An antibody Fv against a Bacteroidota glutaminyl-tRNA synthetase

The surface this antibody covers is mostly loop, with a short stretch of helix and a little strand. It offers aspartates, lysines, a histidine and an asparagine alongside some hydrophobic side chains. It belongs to glutaminyl-tRNA synthetase from Bacteroidota, and the sequence shown may be just one domain. All structures and binding effects here are inferred by computation, and none is measured.

Target: MKQLLLTLLSVASFSLNAQESPKPLKLDQNKKVIEVLASCGSCNFKMKVPGCPLAIKMDDKFYLVEGTKIDDHGDAHADDGFCNAIKKAKVQGSIEGERFKVTYFEIIKEGPKK

Starting design: VH: EVQLVQSGAEVKKPGASVKVSCKASGYTFTNHAMYWVRQAPGQGLEWIGEIITALLLTNFNEKFKSRATLTVDTSTSTAYLELSSLRSEDTAVYYCARNLFFTYWGQGTLVTVSS VL: DIQMTQSPSSLSASVGDRVTITCKASQNIDNMLAWFQQKPGKAPKGLIYSASKLQSGVPSRFSGSGSGTDFTLTISSLQPEDFATYYCQQVDVLPFTFGQGTKVEIK

A model of the two together, with the target as the first chain:
């Protein structure tokens, strides 16, 4: 597996820590960033998969996400968790069959609600 | 604060249609599905269907599939349930709700079907 | 369709009593179960999600337990404001289905 680790933003500092909290994979500035919809594959994308796996919609196709898990992004069943919400995300990675293997995954924050 | 505000009560004759609205506020409307439930007088709750707002994908309880239509207007953050070919047994309070576990509910819309 | 069966259909209890309501699913639904409270003339209010997790703002005297097919809602010390009808709901398999309800009356 090749992983190129570059900063998209000139200000980002990197820490090489392996932890159980969501691990933002490092942005590779030499690769295209793709904007996708992300959500629970079964709950919101209605994929025929067991449990509540993290998935993305890209170019009218659905892919299960590899490289990060739904529980890395908080309680999926909480108010704005991925079982209740579809969110925009920035990703880098590759399509492998019906899976998308991420090397970067960042939820796009919407502005404050008005 | 998440709020779901529904349209007012309706009285309909058998064979007519009704369209109930549910205006959402306090969240990004397209980020969350909307669910519809009804409750006949003195009875329990019955799931009608759902609309996945970002995808315009609908699923229905088979009991309602031929007569129910779910739509949204994202410019007004409003969801709609339309039920056609009304019968007296469709007399109920109709609710919109948000979240898989139905965390937020509208106040309900009474639809009365009588000749 | 998954049938949800609540027991009892009604009960009477005094303030301070422990109240237990059960809900049985006709097949395994893991933890995909919610509990609701409904007072007369009002919309249902969510109490418990994921079988055992307390919704925000719900008093700690409410608790949920169980998984698979057998679930329990417990009110540890019944209060006058807990007079209501309680419903369980499965959210595992479409169509989502509700129990028939349990009416709790306070003496």
């Amino acid at each position: 597996m090749k992983q190129l680790l570059l900063t998209l933003l000139s200000v980002a500092s990197f820490s090489l820590n392996a932890q159980e909290s969501p691990k933002p994979l490092k942005l590779d500035q030499n690769k295209k960033v793709i904007e996708v919809l992300a959500s629970c594959g079964s709950c919101n994308f209605k994929m025929k998969v067991p449990g509540c796996p993290l998935a993305i919609k890209m170019d009218d196709k659905f892919y299960l996400v590899e490289g990060t898990k739904i529980d890395d992004h908080g309680d999926a069943h909480a108010d704005d968790g991925f079982c209740n919400a579809i969110k925009k995300a920035k990703v880098q990675g590759s399509i492998e069959g019906e899976r998308f293997k991420v090397t970067y995954f960042e939820i796009i924050k919407e502005g404050p609600k008005k | 604060e998440v709020q779901l505000v529904q349209s007012g009560a309706e009285v309909k004759k058998p064979g007519a249609s009704v369209k109930v609205s549910c205006k959402a506020s306090g969240y990004t409307f397209t980020n969350h599905a909307m669910y519809w439930v009804r409750q006949a007088p003195g009875q329990g709750l019955e799931w009608i269907g759902e609309i996945i707002t970002a995808l315009l994908l609908t699923n229905f309880n088979e009991k309602f599939k031929s007569r129910a239509t779910l739509t949204v207007d994202t410019s007004t953050s409003t969801a709609y349930l339309e039920l056609s070919s009304l019968r007296s047994e469709d007399t109920a309070v109709y609710y919109c709700a948000r979240n898989l576990f139905f965390t937020y509910w509208g106040q309900g819309t009474l639809v009365t079907v009588s000749s | 369709d998954i049938q949800m069966t609540q027991s009892p259909s009604s009960l009477s209890a005094s303030v301070g009593d422990r109240v237990t309501i059960t809900c049985k699913a006709s097949q395994n639904i893991d933890n995909m179960l919610a509990w609701f409270q409904q007072k007369p003339g009002k919309a249902p209010k969510g109490l418990i999600y994921s079988a055992s997790k307390l919704q925000s703002g719900v008093p700690s005297r409410f608790s949920g337990s169980g998984s698979g097919t057998d679930f329990t809602l417990t009110i540890s010390s019944l209060q006058p404001e807990d007079f209501a009808t309680y419903y369980c709901q499965q959210v595992d398999v479409l169509p989502f289905t509700f129990g028939q309800g349990t009416k709790v009356e306070i003496k």

Numbering is sequential along each chain, with no antibody numbering scheme applied. Antibody residues are marked heavy or light, and all others are the target's. At the start, the heavy chain spans Phe45, Lys46, Lys57, His77, Asp79 and Asn84 to Ile86, while the light chain meets Asp75 and His77. Each mutant is made from and compared with the working design, the best so far.

1. Problem: What does heavy Phe101→Leu do in CDR-H3? Solution: Computed binding stays about level. The phenylalanine rests against target His77, whereas leucine only grazes His77 and Asn84. Nearby, heavy Asn99 trades its hydrogen bond to Asp79 for one to the Asn84 backbone, and heavy Leu100 and Tyr104 lose their hydrogen bonds. The aromatic ring appears dispensable, but with no gain the working design stands.

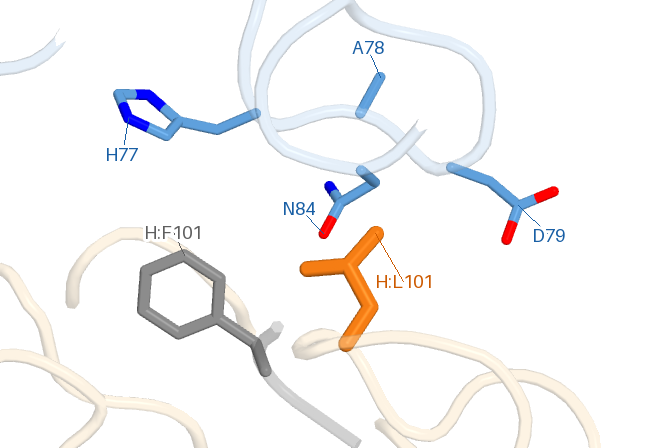
Heavy Phe101→Leu with target His77, Ala78, Asp79 and Asn84, showing the old side chain in gray, the new in orange and the target in blue. Throughout, dashed lines are the polar contacts of just the one model drawn; only those that persist from model to model count as bonds in the text.

2. Problem: How does heavy Phe101→Met fare together with light Ser50→Tyr in CDR-L2? Solution: No real change in binding is predicted. Methionine makes no lasting contact, while tyrosine keeps the serine's hydrogen bond to target His77 and also leans on that residue. Light Met32 and Tyr49 lose their packing against His77, and light Lys53 loses its salt bridge to Asp75. Gains and losses may cancel, and neither substitution is kept.

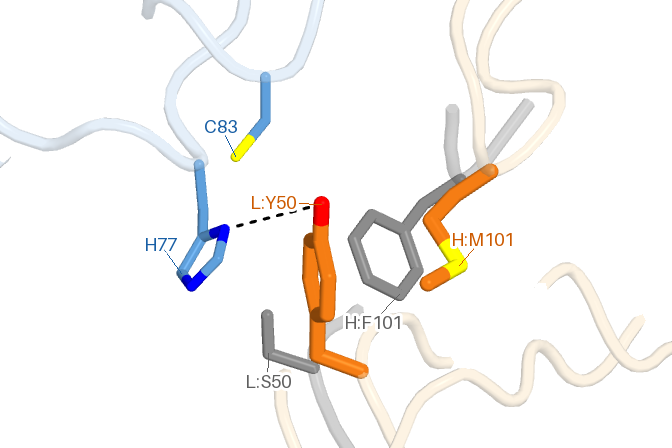
Heavy Phe101→Met and light Ser50→Tyr with target His77 and Cys83.

3. Problem: What follows from heavy Asn31→Thr in CDR-H1 plus heavy Thr53→Ile in CDR-H2? Solution: The pair is predicted to boost binding greatly. Heavy position 31 keeps its backbone-to-backbone hydrogen bond with target Ile86, and heavy position 53 has no persistent contact before or after. Heavy His32 shifts its hydrogen bond from the backbone of Asn84 to that of Asp79, heavy Leu57 leaves Lys46, and heavy Arg98 loses its salt bridge to Asp79. These contacts do not explain so large a gain, and neither substitution can be credited alone. Both enter the working design.

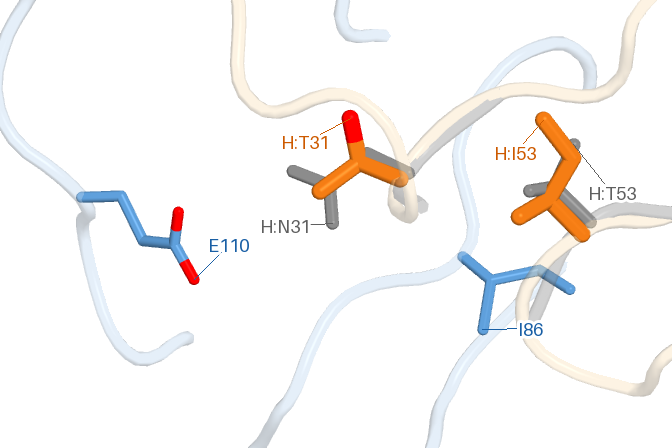
Heavy Asn31→Thr and Thr53→Ile with target Ile86 and Glu110.

4. Problem: What happens when CDR-H3 takes heavy Asn99→Tyr and heavy Leu100→His? Solution: Computed binding goes down. The asparagine hydrogen-bonds to target Asp79 and nestles against Asn84, but tyrosine holds neither. Histidine bonds to Asn44 in place of the leucine's backbone bond to Asn84. Heavy Phe101 picks up Asn84 and heavy Arg98 regains Asp79, yet heavy Tyr104 loses Asp79 and light Tyr49 comes off His77. The bulky tyrosine may disrupt the loop's fit, though the substitutions cannot be judged separately. Both are dropped.

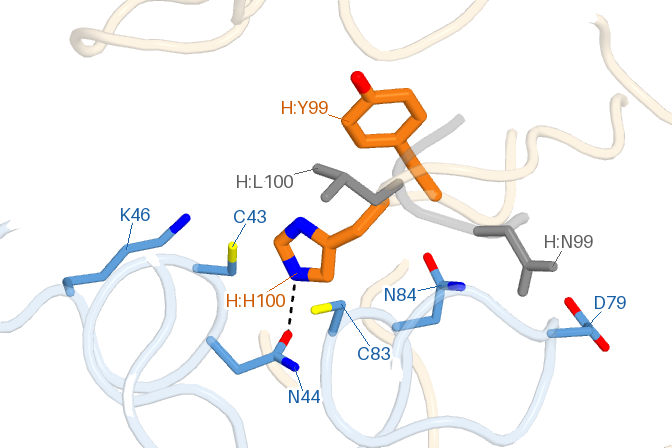
Heavy Asn99→Tyr and Leu100→His with target Cys43, Asn44, Lys46, Asp79, Cys83 and Asn84.

5. Problem: What is the effect of heavy Thr31→Tyr combined with light Leu94→Arg in CDR-L3? Solution: The combination is computed to be unfavorable. Tyrosine preserves the backbone bond to target Ile86 and reaches Glu110, while the arginine merely brushes Cys43, as the leucine does Lys46. Heavy His32 moves its hydrogen bond from the Asp79 backbone back to that of Asn84, and heavy Arg98 again pairs with Asp79. Partly restoring the starting arrangement may be costly, but which substitution is responsible is unclear. Neither is retained.

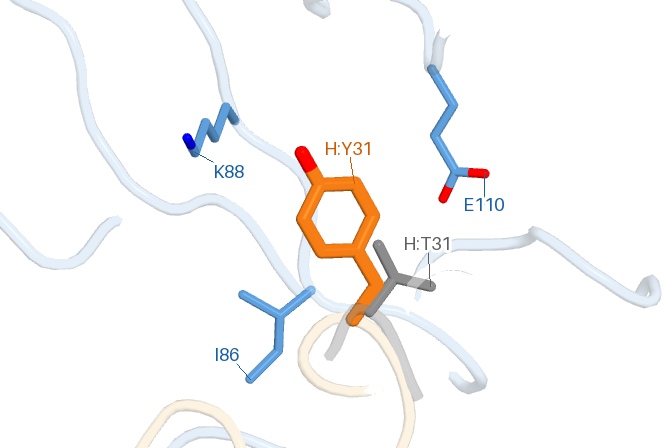
Heavy Thr31→Tyr with target Ile86, Lys88 and Glu110.

6. Problem: Does heavy Thr28→Asn in CDR-H1 matter? Solution: Predicted binding is essentially unchanged. Threonine skims target Glu110 and Lys113, and asparagine skims these and Lys114. Exchanging small polar side chains at the rim probably alters little, and the threonine stays.

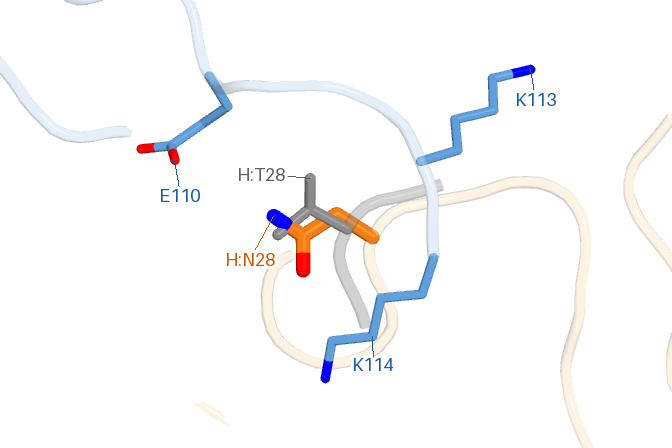
Heavy Thr28→Asn with target Glu110, Lys113 and Lys114.

7. Problem: What comes of heavy Thr103→Arg in CDR-H3 with light Tyr49→Thr in the framework? Solution: Together they are computed to be neutral. The heavy threonine hardly reaches target Asp79, whereas arginine lies against it and forms a salt bridge. On the light chain, shortening the tyrosine removes its hydrogen bond to Asp75 and its packing on His77. A gain at one aspartate plausibly offsets a loss at the other. The working design is unaltered.

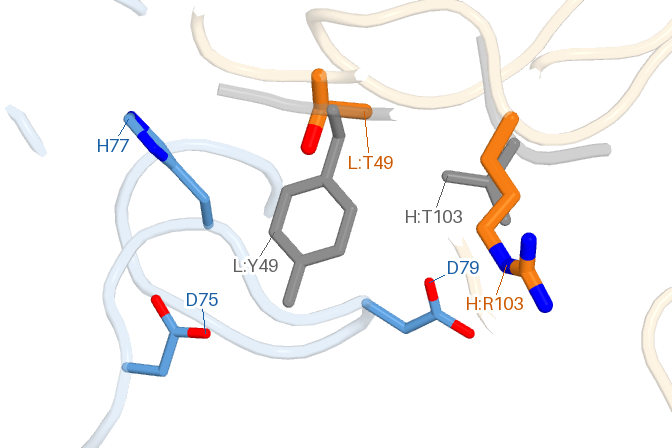
Heavy Thr103→Arg and light Tyr49→Thr with target Asp75, His77 and Asp79.

8. Problem: How does CDR-H2 respond to heavy Ile52→Val? Solution: This substitution is predicted to diminish binding. Isoleucine sits against target Lys46, whose long hydrocarbon stem can serve as a hydrophobic surface. Valine, a carbon shorter, has only glancing contact with Asn44, Lys46 and Ile86. Heavy Leu57 moves onto Lys46 but apparently cannot compensate, so isoleucine remains.

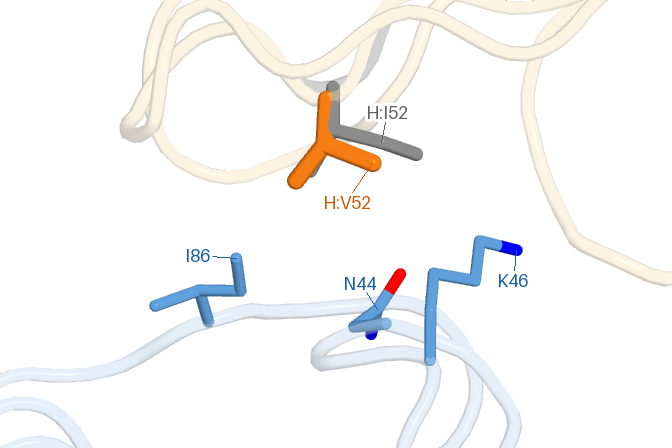
Heavy Ile52→Val with target Asn44, Lys46 and Ile86.

9. Problem: What does heavy Tyr27→Glu in CDR-H1 bring? Solution: Computed binding goes down. Tyrosine lightly touches target Lys113, and glutamate, despite its complementary charge, finds no stable partner. Heavy Thr31 gains contact with Ala85 and heavy Leu100 with Cys83, so the contacts leave the loss unexplained. An aromatic residue here often supports the CDR-H1 fold, which may be the reason. Tyrosine is kept.

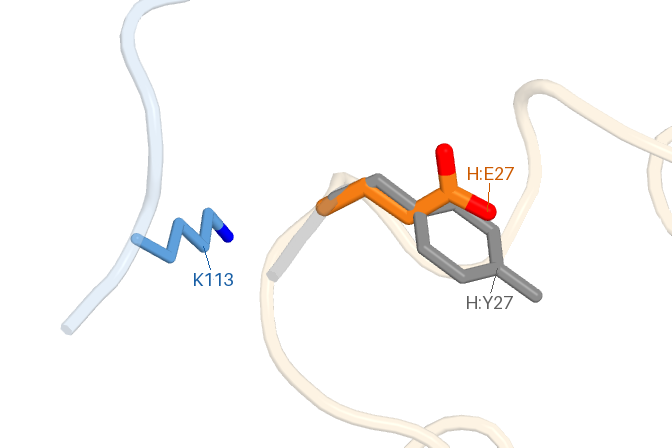
Heavy Tyr27→Glu with target Lys113.

10. Problem: What is the result of heavy Tyr104→Trp in CDR-H3? Solution: The mutant is computed to bind about as well as the working design. Either ring can lie against target Asp79 and donate a hydrogen bond to it, and both do. Heavy Leu57 also regains Lys46 and heavy Arg98 its salt bridge to Asp79, without a net benefit. Tyrosine stays.

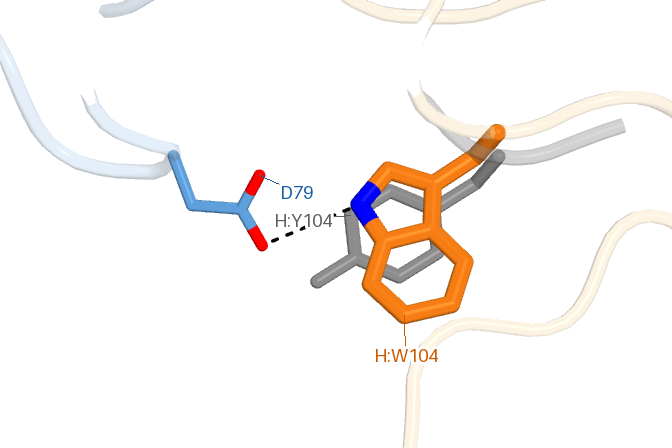
Heavy Tyr104→Trp with target Asp79.

11. Problem: How does heavy Asn99→Ile fare? Solution: Computed binding goes down sharply. Isoleucine fits against target Asp79 and Asn84 but cannot supply the asparagine's hydrogen bond to Asp79. Heavy Tyr104 loses its bond to that residue too, although the heavy Arg98 salt bridge returns. Covering a carboxylate while removing its donors is probably expensive, and mutant 4 loses the same bonds. The working design keeps asparagine.

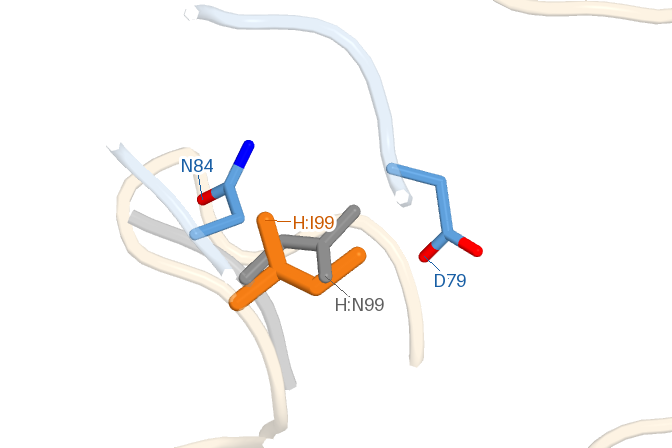
Heavy Asn99→Ile with target Asp79 and Asn84.

12. Problem: What happens with heavy Leu55→Trp in CDR-H2? Solution: The substitution is computed to be strongly unfavorable. Leucine contacts target Phe45 and Ile86. Tryptophan keeps Phe45 and reaches Lys57 and Phe62 but gives up Ile86, while heavy Leu100 gains Cys43. The large ring may be unable to settle where leucine does, so touching more surface need not mean a better fit. It is discarded.

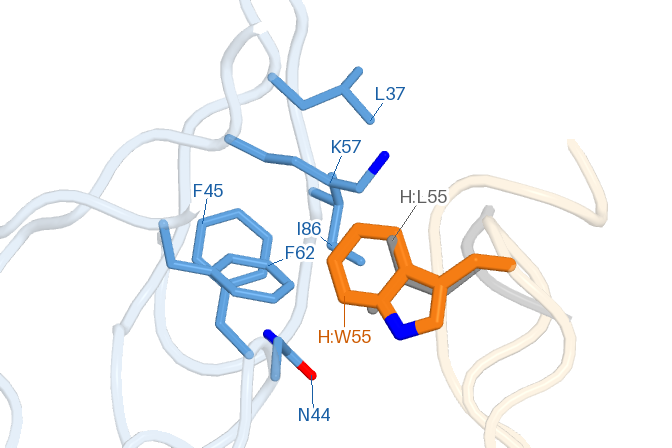
Heavy Leu55→Trp with target Leu37, Asn44, Phe45, Lys57, Phe62 and Ile86.

13. Problem: What does heavy Glu50→Trp do in CDR-H2? Solution: It is predicted to diminish binding. Glutamate forms a salt bridge with target Lys46, whereas tryptophan only grazes Lys46 and Cys43. Heavy Ile52 adds contact with Asn44, but the lysine has lost its charged partner, which likely accounts for the decline. Glutamate is retained.

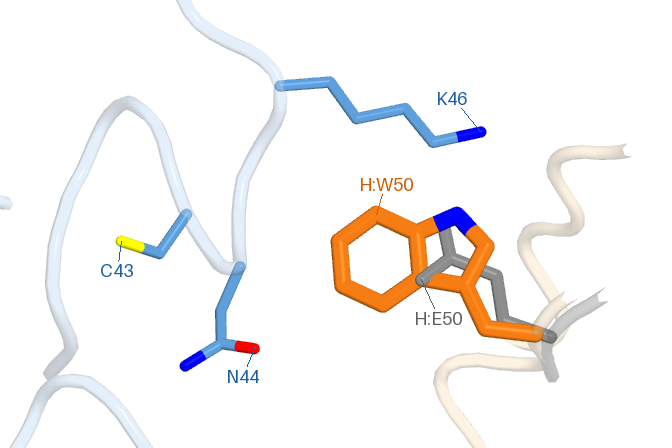
Heavy Glu50→Trp with target Cys43, Asn44 and Lys46.

14. Problem: What follows from heavy Arg98→Ser at the base of CDR-H3? Solution: Computed binding goes down. In the working design the arginine is only marginally in touch with target Asp79, and serine has no lasting contact. So faint a contact hardly explains the result. Arginine may shape the loop or provide useful positive charge near the aspartate, and it stays.

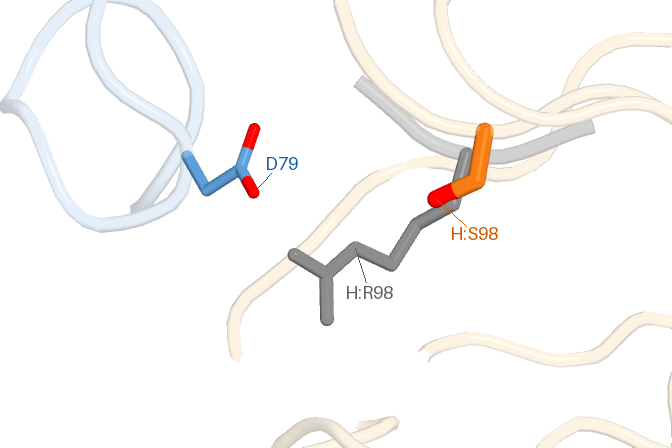
Heavy Arg98→Ser with target Asp79.

15. Problem: What is the effect of light Tyr49→Arg in the framework? Solution: This change is computed to be favorable. Tyrosine hydrogen-bonds to target Asp75 and rests on His77. Arginine preserves the His77 contact and turns the Asp75 interaction into a salt bridge. Adding a complementary charge without sacrificing packing probably explains the gain, and light Arg49 joins the working design.

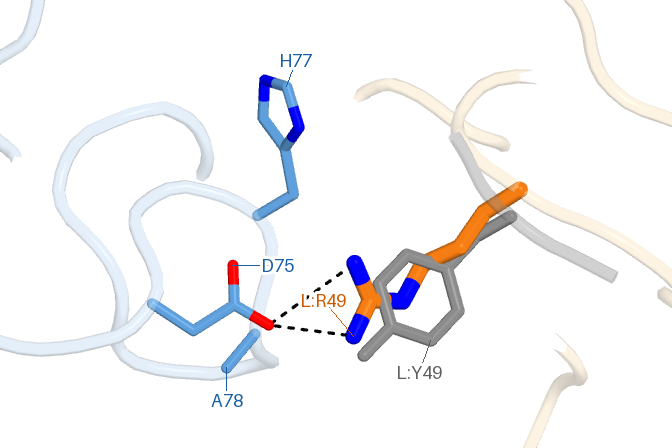
Light Tyr49→Arg with target Asp75, His77 and Ala78.

16. Problem: How does light Arg49→Ser compare? Solution: Predicted binding goes down. Serine loses both the salt bridge to target Asp75 and the packing on His77, and heavy Thr28 slips off Lys113. Like the threonine of mutant 7, serine seems too short to reach the target from here. Arginine remains.

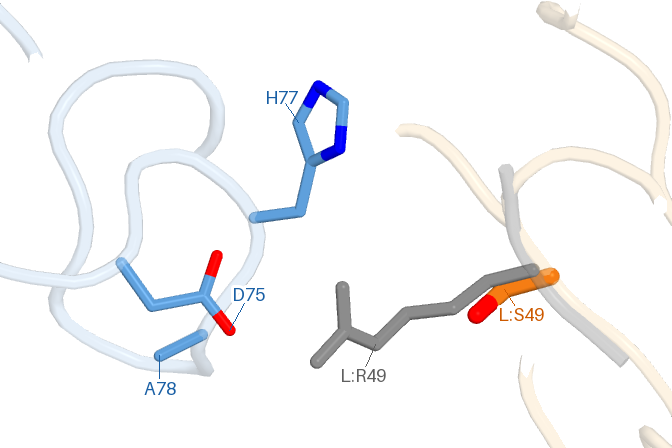
Light Arg49→Ser with target Asp75, His77 and Ala78.

17. Problem: What comes of heavy Leu100→Arg in CDR-H3? Solution: The substitution is predicted to boost binding. Arginine keeps the leucine's backbone hydrogen bond to target Asn84 and extends to lie against Cys43. Heavy Thr28 loses contact with Lys113, and light Ser50 its hydrogen bond to His77. No new salt bridge appears, so the benefit may come from added reach with the backbone bond intact, a bond that histidine loses in mutant 4. Heavy Arg100 is carried forward.

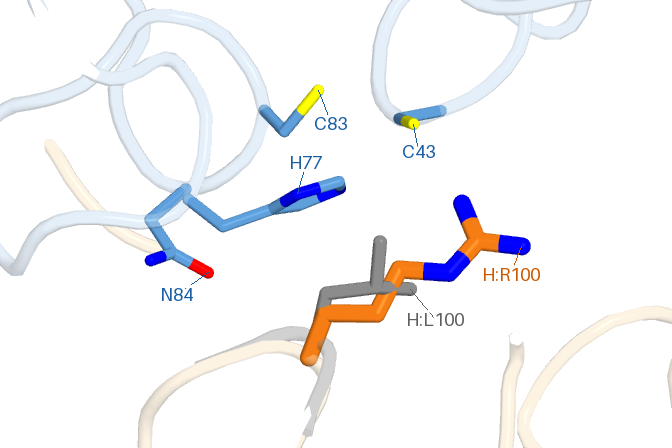
Heavy Leu100→Arg with target Cys43, His77, Cys83 and Asn84.

Mutant 17 is the best design overall, carrying heavy Asn31→Thr, Thr53→Ile and Leu100→Arg with light Tyr49→Arg. It is predicted to bind far better than the start, and its interface is modelled with confidence.

Final design: VH: EVQLVQSGAEVKKPGASVKVSCKASGYTFTTHAMYWVRQAPGQGLEWIGEIIIALLLTNFNEKFKSRATLTVDTSTSTAYLELSSLRSEDTAVYYCARNRFFTYWGQGTLVTVSS VL: DIQMTQSPSSLSASVGDRVTITCKASQNIDNMLAWFQQKPGKAPKGLIRSASKLQSGVPSRFSGSGSGTDFTLTISSLQPEDFATYYCQQVDVLPFTFGQGTKVEIK

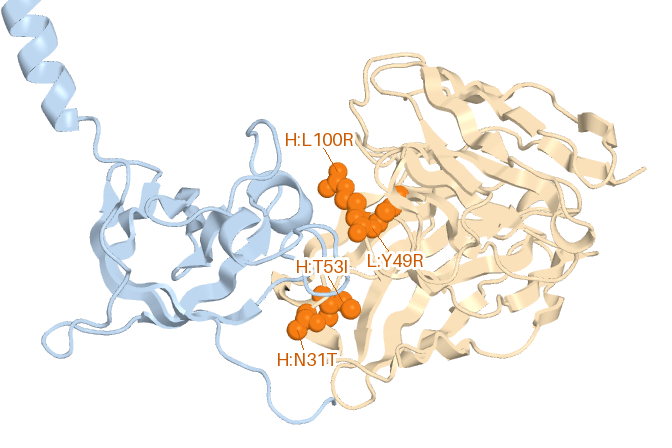
The whole final complex, with the target pale blue, the binder pale orange and side chains that differ from the start as orange spheres.

Along the target's acidic loop, the predictions favor hydrogen-bond donors and positive charge. Asp79 wants the small amide of heavy Asn99 and a donor-bearing ring at heavy position 104, where tyrosine and tryptophan serve alike. Heavy Arg98 is worth keeping, though its salt bridge is no guide to the outcome. Asp75 and His77 suit the long, charged light Arg49, while heavy position 101, also beside His77, is more tolerant.

Across the rest of the site, the predictions favor heavy Glu50 and Ile52 at Lys46, and the moderate hydrophobic bulk of heavy Leu55 at Phe45 and Ile86. Heavy Arg100 reaches Cys43, and the backbones of heavy positions 100 and 31 hold Asn84 and Ile86. Heavy Thr31 and Ile53 are favored as a pair, for reasons that remain uncertain.

The computed results argue against a hydrophobic residue at heavy position 99, tryptophan at heavy 50 or 55, glutamate at heavy 27, and shorter side chains at heavy 52, heavy 98 or light 49.